Biochemist: How does a binder cover a patch of helical leucines and alanines while satisfying the charged groups and loop backbone around it? That is the problem posed by this Georgenia protein, annotated as a putative DNA-invertase from lambdoid prophage Rac.

The target, possibly a single domain, is: MTRLGYVRVDRLGDDDSDQHEALRRAGVRRANIFTDTASSTTTASSRPGWRLLLEELRPGDTVVVSRLSTLGGDPTDVALTLGALELMGASVRAVHEGLDTGERPGPTLEALAVMLAPSPPTLKPSAA

The starting minibinder is: MDILFRIFRALRDRFFNAPLSDLEAAIVLLAMLFAFREYRRENPDNTEEAREMRRILEEAVRRLKERYERERARR

Here is the predicted structure of the unmutated complex.
Amino acid sequence: MTRLGYVRVDRLGDDDSDQHEALRRAGVRRANIFTDTASSTTTASSRPGWRLLLEELRPGDTVVVSRLSTLGGDPTDVALTLGALELMGASVRAVHEGLDTGERPGPTLEALAVMLAPSPPTLKPSAA
Amino acid sequence: MDILFRIFRALRDRFFNAPLSDLEAAIVLLAMLFAFREYRRENPDNTEEAREMRRILEEAVRRLKERYERERARR
Repeated sequence: MTRLGYVRVDRLGDDDSDQHEALRRAGVRRANIFTDTASSTTTASSRPGWRLLLEELRPGDTVVVSRLSTLGGDPTDVALTLGALELMGASVRAVHEGLDTGERPGPTLEALAVMLAPSPPTLKPSAA
Repeated sequence: MDILFRIFRALRDRFFNAPLSDLEAAIVLLAMLFAFREYRRENPDNTEEAREMRRILEEAVRRLKERYERERARR
């Protein structure tokens, strides 16, 4: 089981120290960190560092990002990326959000259940 | 009757038959994937059902990803 880290910056040389610190605190080794210089709006599948990460990924590994939004160019892309990782047998940890799909799917399922209710509430952060 | 299997089927029906936005469909798909993972944890010996659920999930992922990428290319 390996923890693979992923970092994205808009431009080469941009400050990525917060992302790297989050990954190191989560137990990701420097050699297991993949990086992209790409606009935040690009899809994850179009990012070369992300593709290299997927080549290293094995069932049982954990992908660690500082924020969930790092995983895609928009919320739909993030959700599709999470789905692809789940099918590959990988877990995802988003440090800032405190999300870990490998340990507790419950909070994620609760959010999705709210979305699916017959009279779905307005999509608001932290709505319960 | 396994509750997780019933939940999975209800989500499948919503994914394939309801008029969902791409984001809504992706969230339903994630719910299906998590229900599938919990089903495998609860029913490790029931490999036939798990294989069918996985087939459904792979088709759902393929369909939504193609739709999403087609819509992005039109913009």

Structural biologist: The binder's second helix lays L23, I27, L30, L33 and F34 across the patch, and its R37 forms a salt bridge with target E86. From the third helix, L64 touches target L80, while Y68 and R72 engage target D74. All structures and outcomes here are computed, not measured. Each step is judged against the template, the best design so far.

Biochemist: For binding, is L64F an upgrade or a downgrade?

Structural biologist: A large predicted downgrade. Leucine rests against target L80, but with phenylalanine the binder cannot be placed reliably. The ring may be too bulky there.

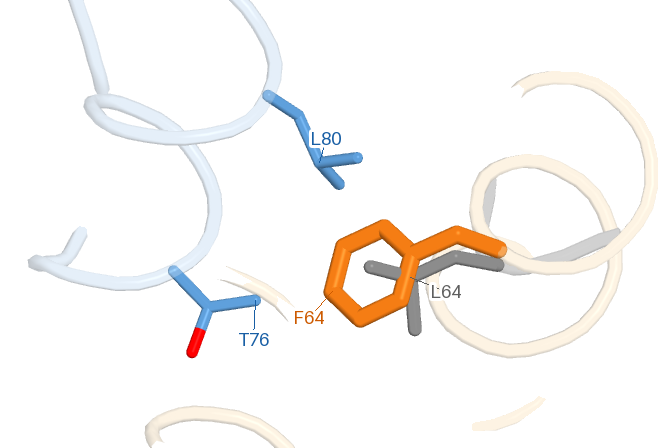
L64F is overlaid on the template's pose near target T76 and L80, with the old side chain gray, the new one orange and target residues blue. Dashes in these pictures mark polar contacts in a single prediction; a bond that most other predictions lack is treated as absent in the text.

Biochemist: Does L11F give the target a stronger partner?

Structural biologist: No, a weaker one is predicted. Neither side chain at this first-helix position keeps in touch with the target, so the contacts don't explain the loss.

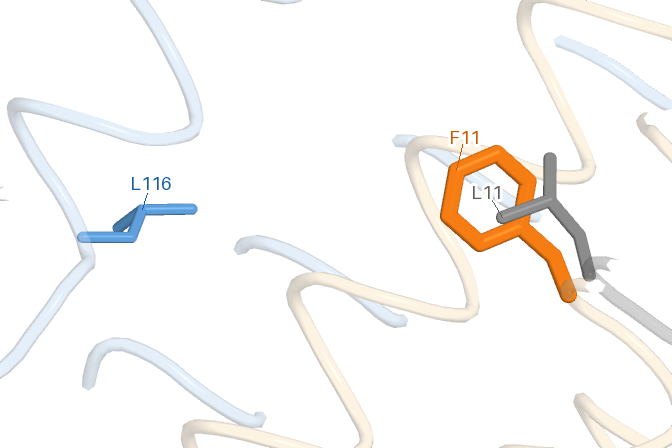
L11F is shown with target L116.

Biochemist: Would ordering L23R give me a better binder?

Structural biologist: No, an equivalent one is expected, so the template stays. Arginine trades target P75 for L116. Binder A26, I27 and L30 gain contacts while L33 and F34 give some up, and these changes may cancel.

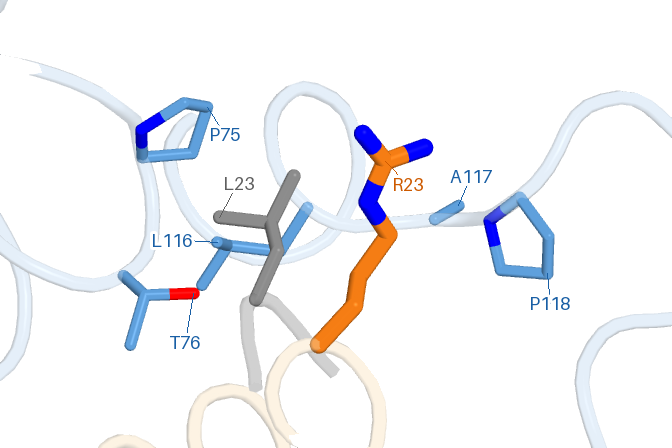
L23R is shown with target P75, T76 and L116.

Biochemist: What would you anticipate from L64Y?

Structural biologist: A steep decline in predicted binding. As with phenylalanine, the fit against target L80 gives way to an uncertain pose. Adding a hydroxyl is no rescue, which suggests that the ring itself is the trouble.

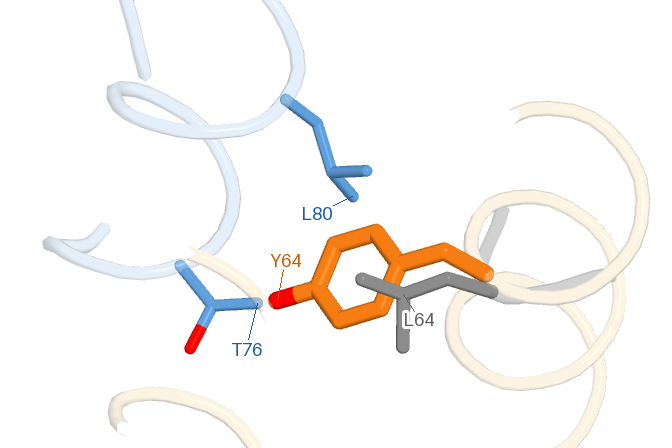
L64Y is overlaid on the template's pose near target T76 and L80.

Biochemist: Does R37A improve or worsen binding?

Structural biologist: It worsens it in the prediction. Arginine pairs with target E86 and hydrogen-bonds to the backbone of target T101, whereas alanine only grazes them. The binder shifts and its R40 takes up a salt bridge with that glutamate, apparently without making up the loss.

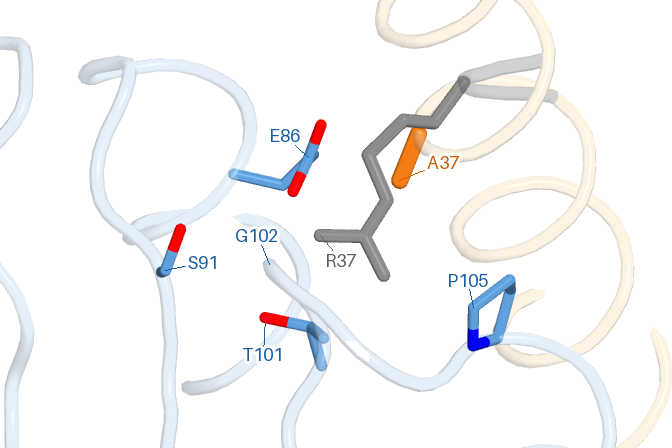
R37A is shown with target E86, T101 and G102.

Biochemist: Is L33F an upgrade or a downgrade?

Structural biologist: A computed downgrade. Leucine spans target G83, E86 and L87, and phenylalanine keeps only the first two. Despite gains elsewhere, binder F34 also loses target E86, so perhaps the adjacent rings fit poorly together.

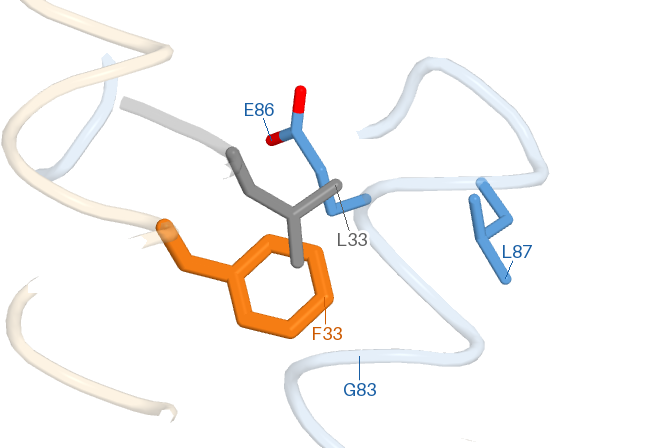
L33F is shown with target G83, E86 and L87.

Biochemist: Does L23M make a stronger partner than the template?

Structural biologist: No, a weaker one, as modelled. Methionine retains target P75 and adds L116, which binder I27 now reaches too. Those added contacts leave the decline unexplained.

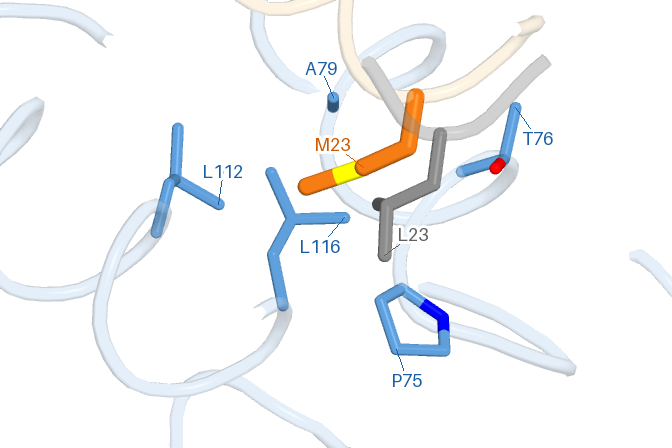
L23M is shown with target P75, L112 and L116.

Biochemist: Would L23I give me a better binder?

Structural biologist: No, a far worse one is predicted. Where leucine sits on target P75, isoleucine yields no dependable pose. Unlike leucine, arginine and methionine, it branches at the beta carbon, which may crowd the backbone or strain this part of the helix.

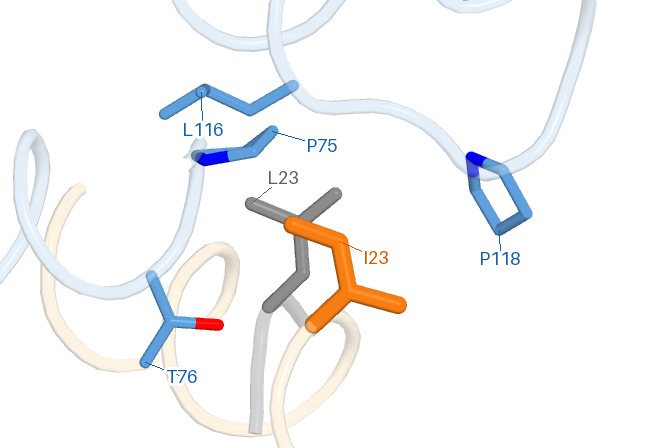
L23I is shown with target P75, T76 and L116.

Biochemist: What do you expect from I27L?

Structural biologist: A large predicted improvement, and it becomes the template. Isoleucine leans on target L112, while leucine reaches target A113. Binder A26 also meets target L80, and binder A31 meets target L109. Moving the branch outward probably lets the second helix settle more snugly, with no change in side-chain size.

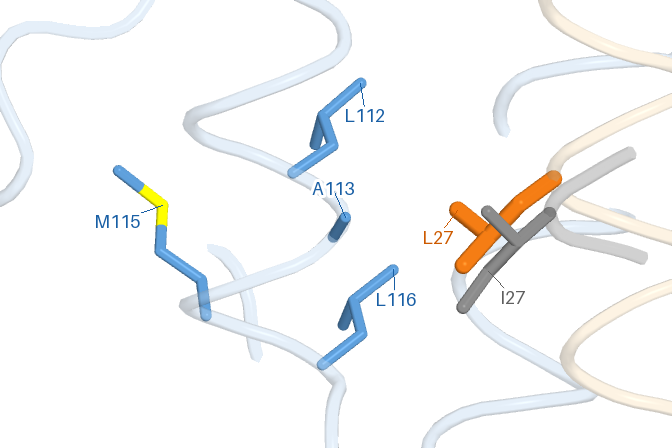
I27L is shown with target L112, A113 and L116.

Biochemist: Does L29F improve or worsen binding?

Structural biologist: It greatly worsens modelled binding. L29 makes no lasting contact with the target, yet phenylalanine leaves the pose uncertain. The ring might disturb the binder's own packing, but the contacts cannot settle that.

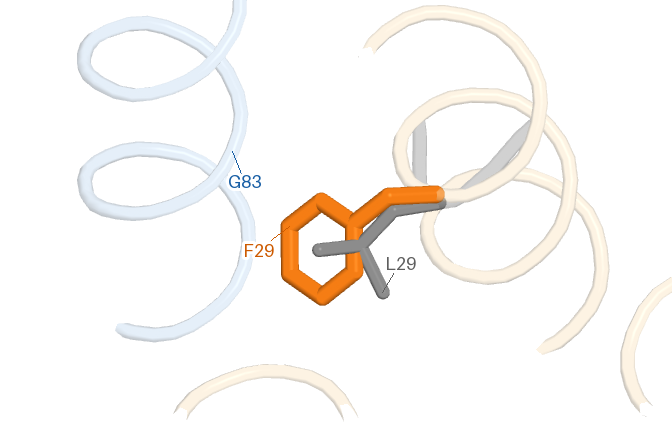
L29F is overlaid on the template's pose near target G83.

Biochemist: Is F34W an upgrade or a downgrade?

Structural biologist: A major downgrade in the prediction. In this template, phenylalanine nestles among target E86, T101, P105, T108 and L109, and tryptophan keeps only P105 and L109. The binder shifts, gaining third-helix contacts but pulling its A26 off target L80 and its L27 off target A113. The larger ring seems not to fit.

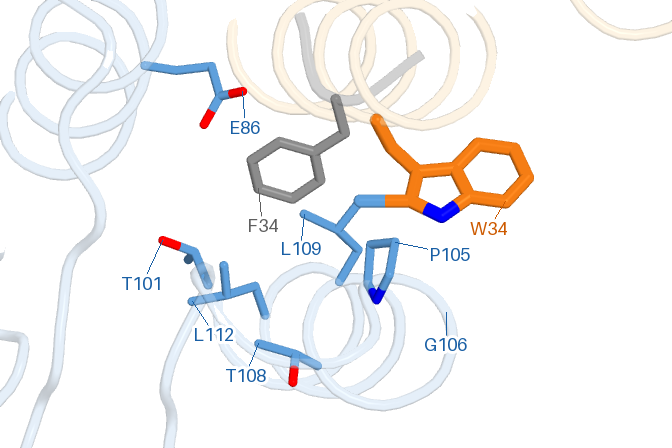
F34W is shown with target E86, T101, P105, T108 and L109.

Biochemist: Does A31Q give the target a stronger partner?

Structural biologist: Yes, a stronger one is predicted, and the edit joins I27L in the template. Alanine touches only target L109. Glutamine keeps that, adds target T108 and hydrogen-bonds to the backbone of target P107, plausibly securing the loop. Nearby, binder L27 gains target L109, and binder F34 exchanges target P105 and T108 for G106.

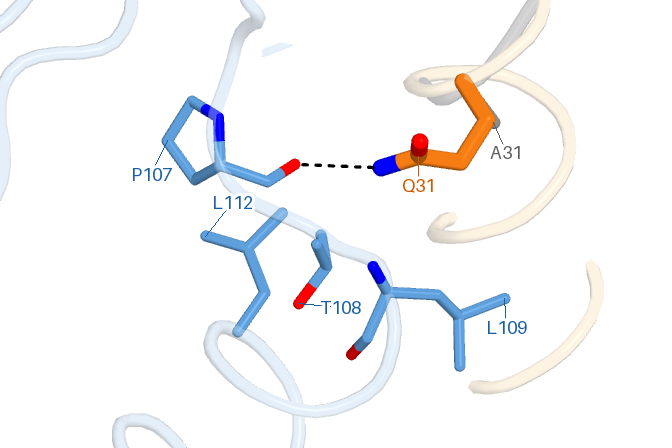
A31Q is shown with target P107, T108 and L109.

Biochemist: Would ordering L64I give me a better binder than I have now?

Structural biologist: No, a worse one is expected. Isoleucine still touches target L80, but binder Y68 loses its packing against target D74. Alongside the aromatic edits, that suggests this position needs leucine's shape as well as its hydrophobicity.

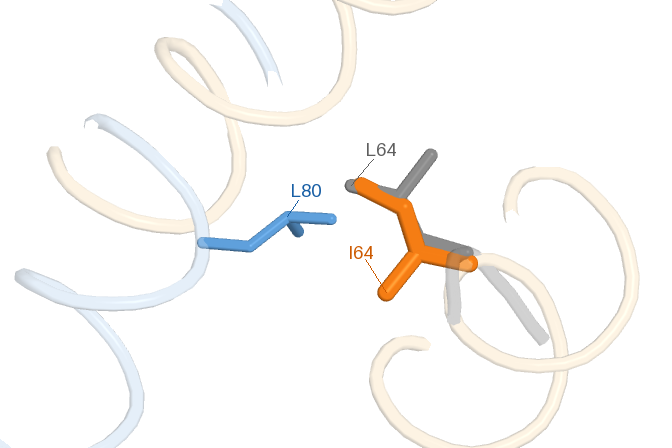
L64I is shown with target L80.

Biochemist: What would you anticipate from E38D?

Structural biologist: Essentially no predicted change, so the template keeps glutamate. It forms a salt bridge with target R104 that the shorter aspartate does not maintain. The pair may be worth little because water competes for both charges.

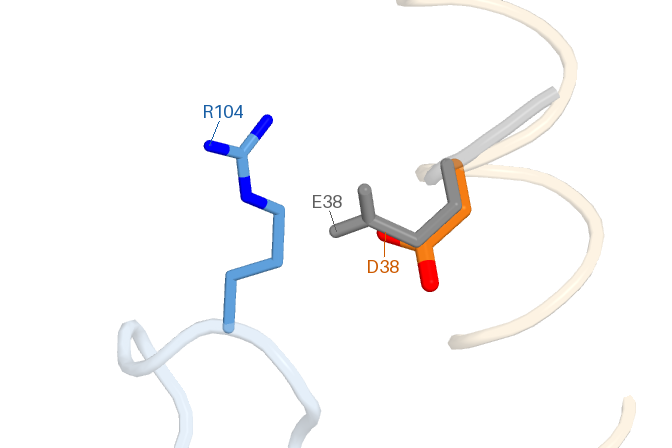
E38D is shown with target R104.

Biochemist: Does Q31E improve or worsen binding?

Structural biologist: It sharply worsens computed binding. Glutamate keeps target L109 but loses T108 and the bond to the P107 backbone. Binder R37 also loses a backbone hydrogen bond to target E103. Glutamine's amide can donate a hydrogen bond to a carbonyl and a carboxylate cannot, so the likely cost is a missing bond plus a charge beside a nonpolar surface.

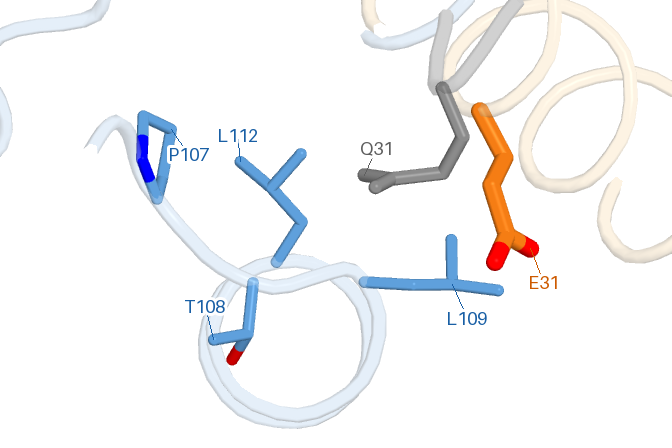
Q31E is shown with target P107, T108 and L109.

Biochemist: Is A26L an upgrade or a downgrade?

Structural biologist: A severe predicted downgrade. Alanine lies against target A79 and L80, and with leucine no trustworthy pose emerges. The helices probably approach too closely here for a longer side chain.

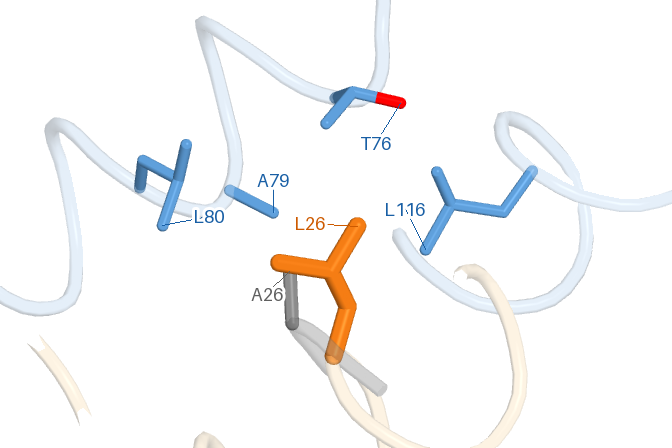
A26L is shown with target T76, A79 and L80.

Biochemist: Does F34L make a stronger partner?

Structural biologist: No, a much weaker one, as modelled. Leucine keeps target T101 but swaps E86, G106 and P107 for P105 and L109. Binder L23 and L27 find new contacts, yet binder A26 leaves target A79 and L80, and binder L23 loses its backbone hydrogen bond to target T76. Since tryptophan also fares badly, phenylalanine's size and flat shape seem to set how the helix sits.

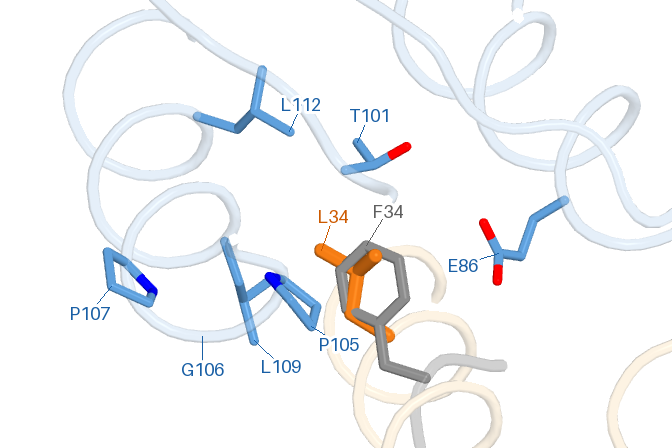
F34L is shown with target E86, T101, P105, G106, P107 and L109.

Biochemist: Which design comes out best overall?

Structural biologist: I27L+A31Q, which has a confidently modelled interface and is predicted to bind far better than the start.

Its sequence is: MDILFRIFRALRDRFFNAPLSDLEAALVLLQMLFAFREYRRENPDNTEEAREMRRILEEAVRRLKERYERERARR

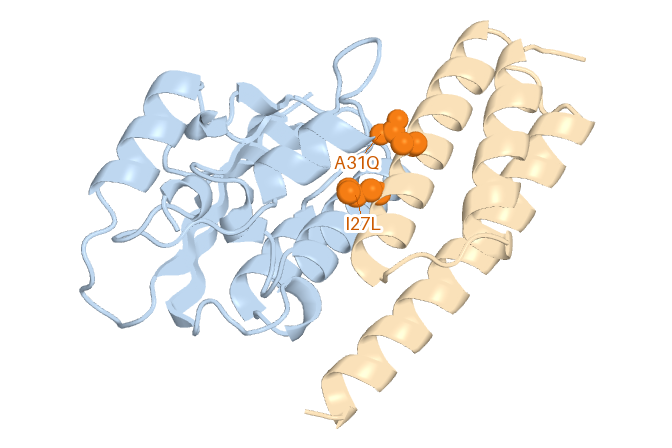
The whole complex is shown with the target pale blue, the binder pale orange and the I27L+A31Q side chains as orange spheres.

Biochemist: So what does this target want from a binder?

Structural biologist: The predictions favor a closely fitted hydrophobic helix with hydrogen-bond donors facing the target's loop. On the binder, that means a small A26 against target A79 and L80, leucine at 27 against target L109, L112 and A113, leucine at 33, and phenylalanine at 34. Binder Q31 bonds to the backbone of target P107, and binder R37 links target E86 with the backbone of T101 and E103. On the third helix, leucine is preferred at 64. Binder L30, Y68 and R72 also sit in the interface, though no edit tests them.

There is some latitude in the binder: 38 accepts aspartate, and 23 accepts arginine, though not methionine or isoleucine. The predictions argue against extra bulk at 26, aromatic rings at 29, 33 or 64, phenylalanine at 11, beta branching at 23, 27 or 64, resizing 34, trimming 37 to alanine, and a negative charge at 31.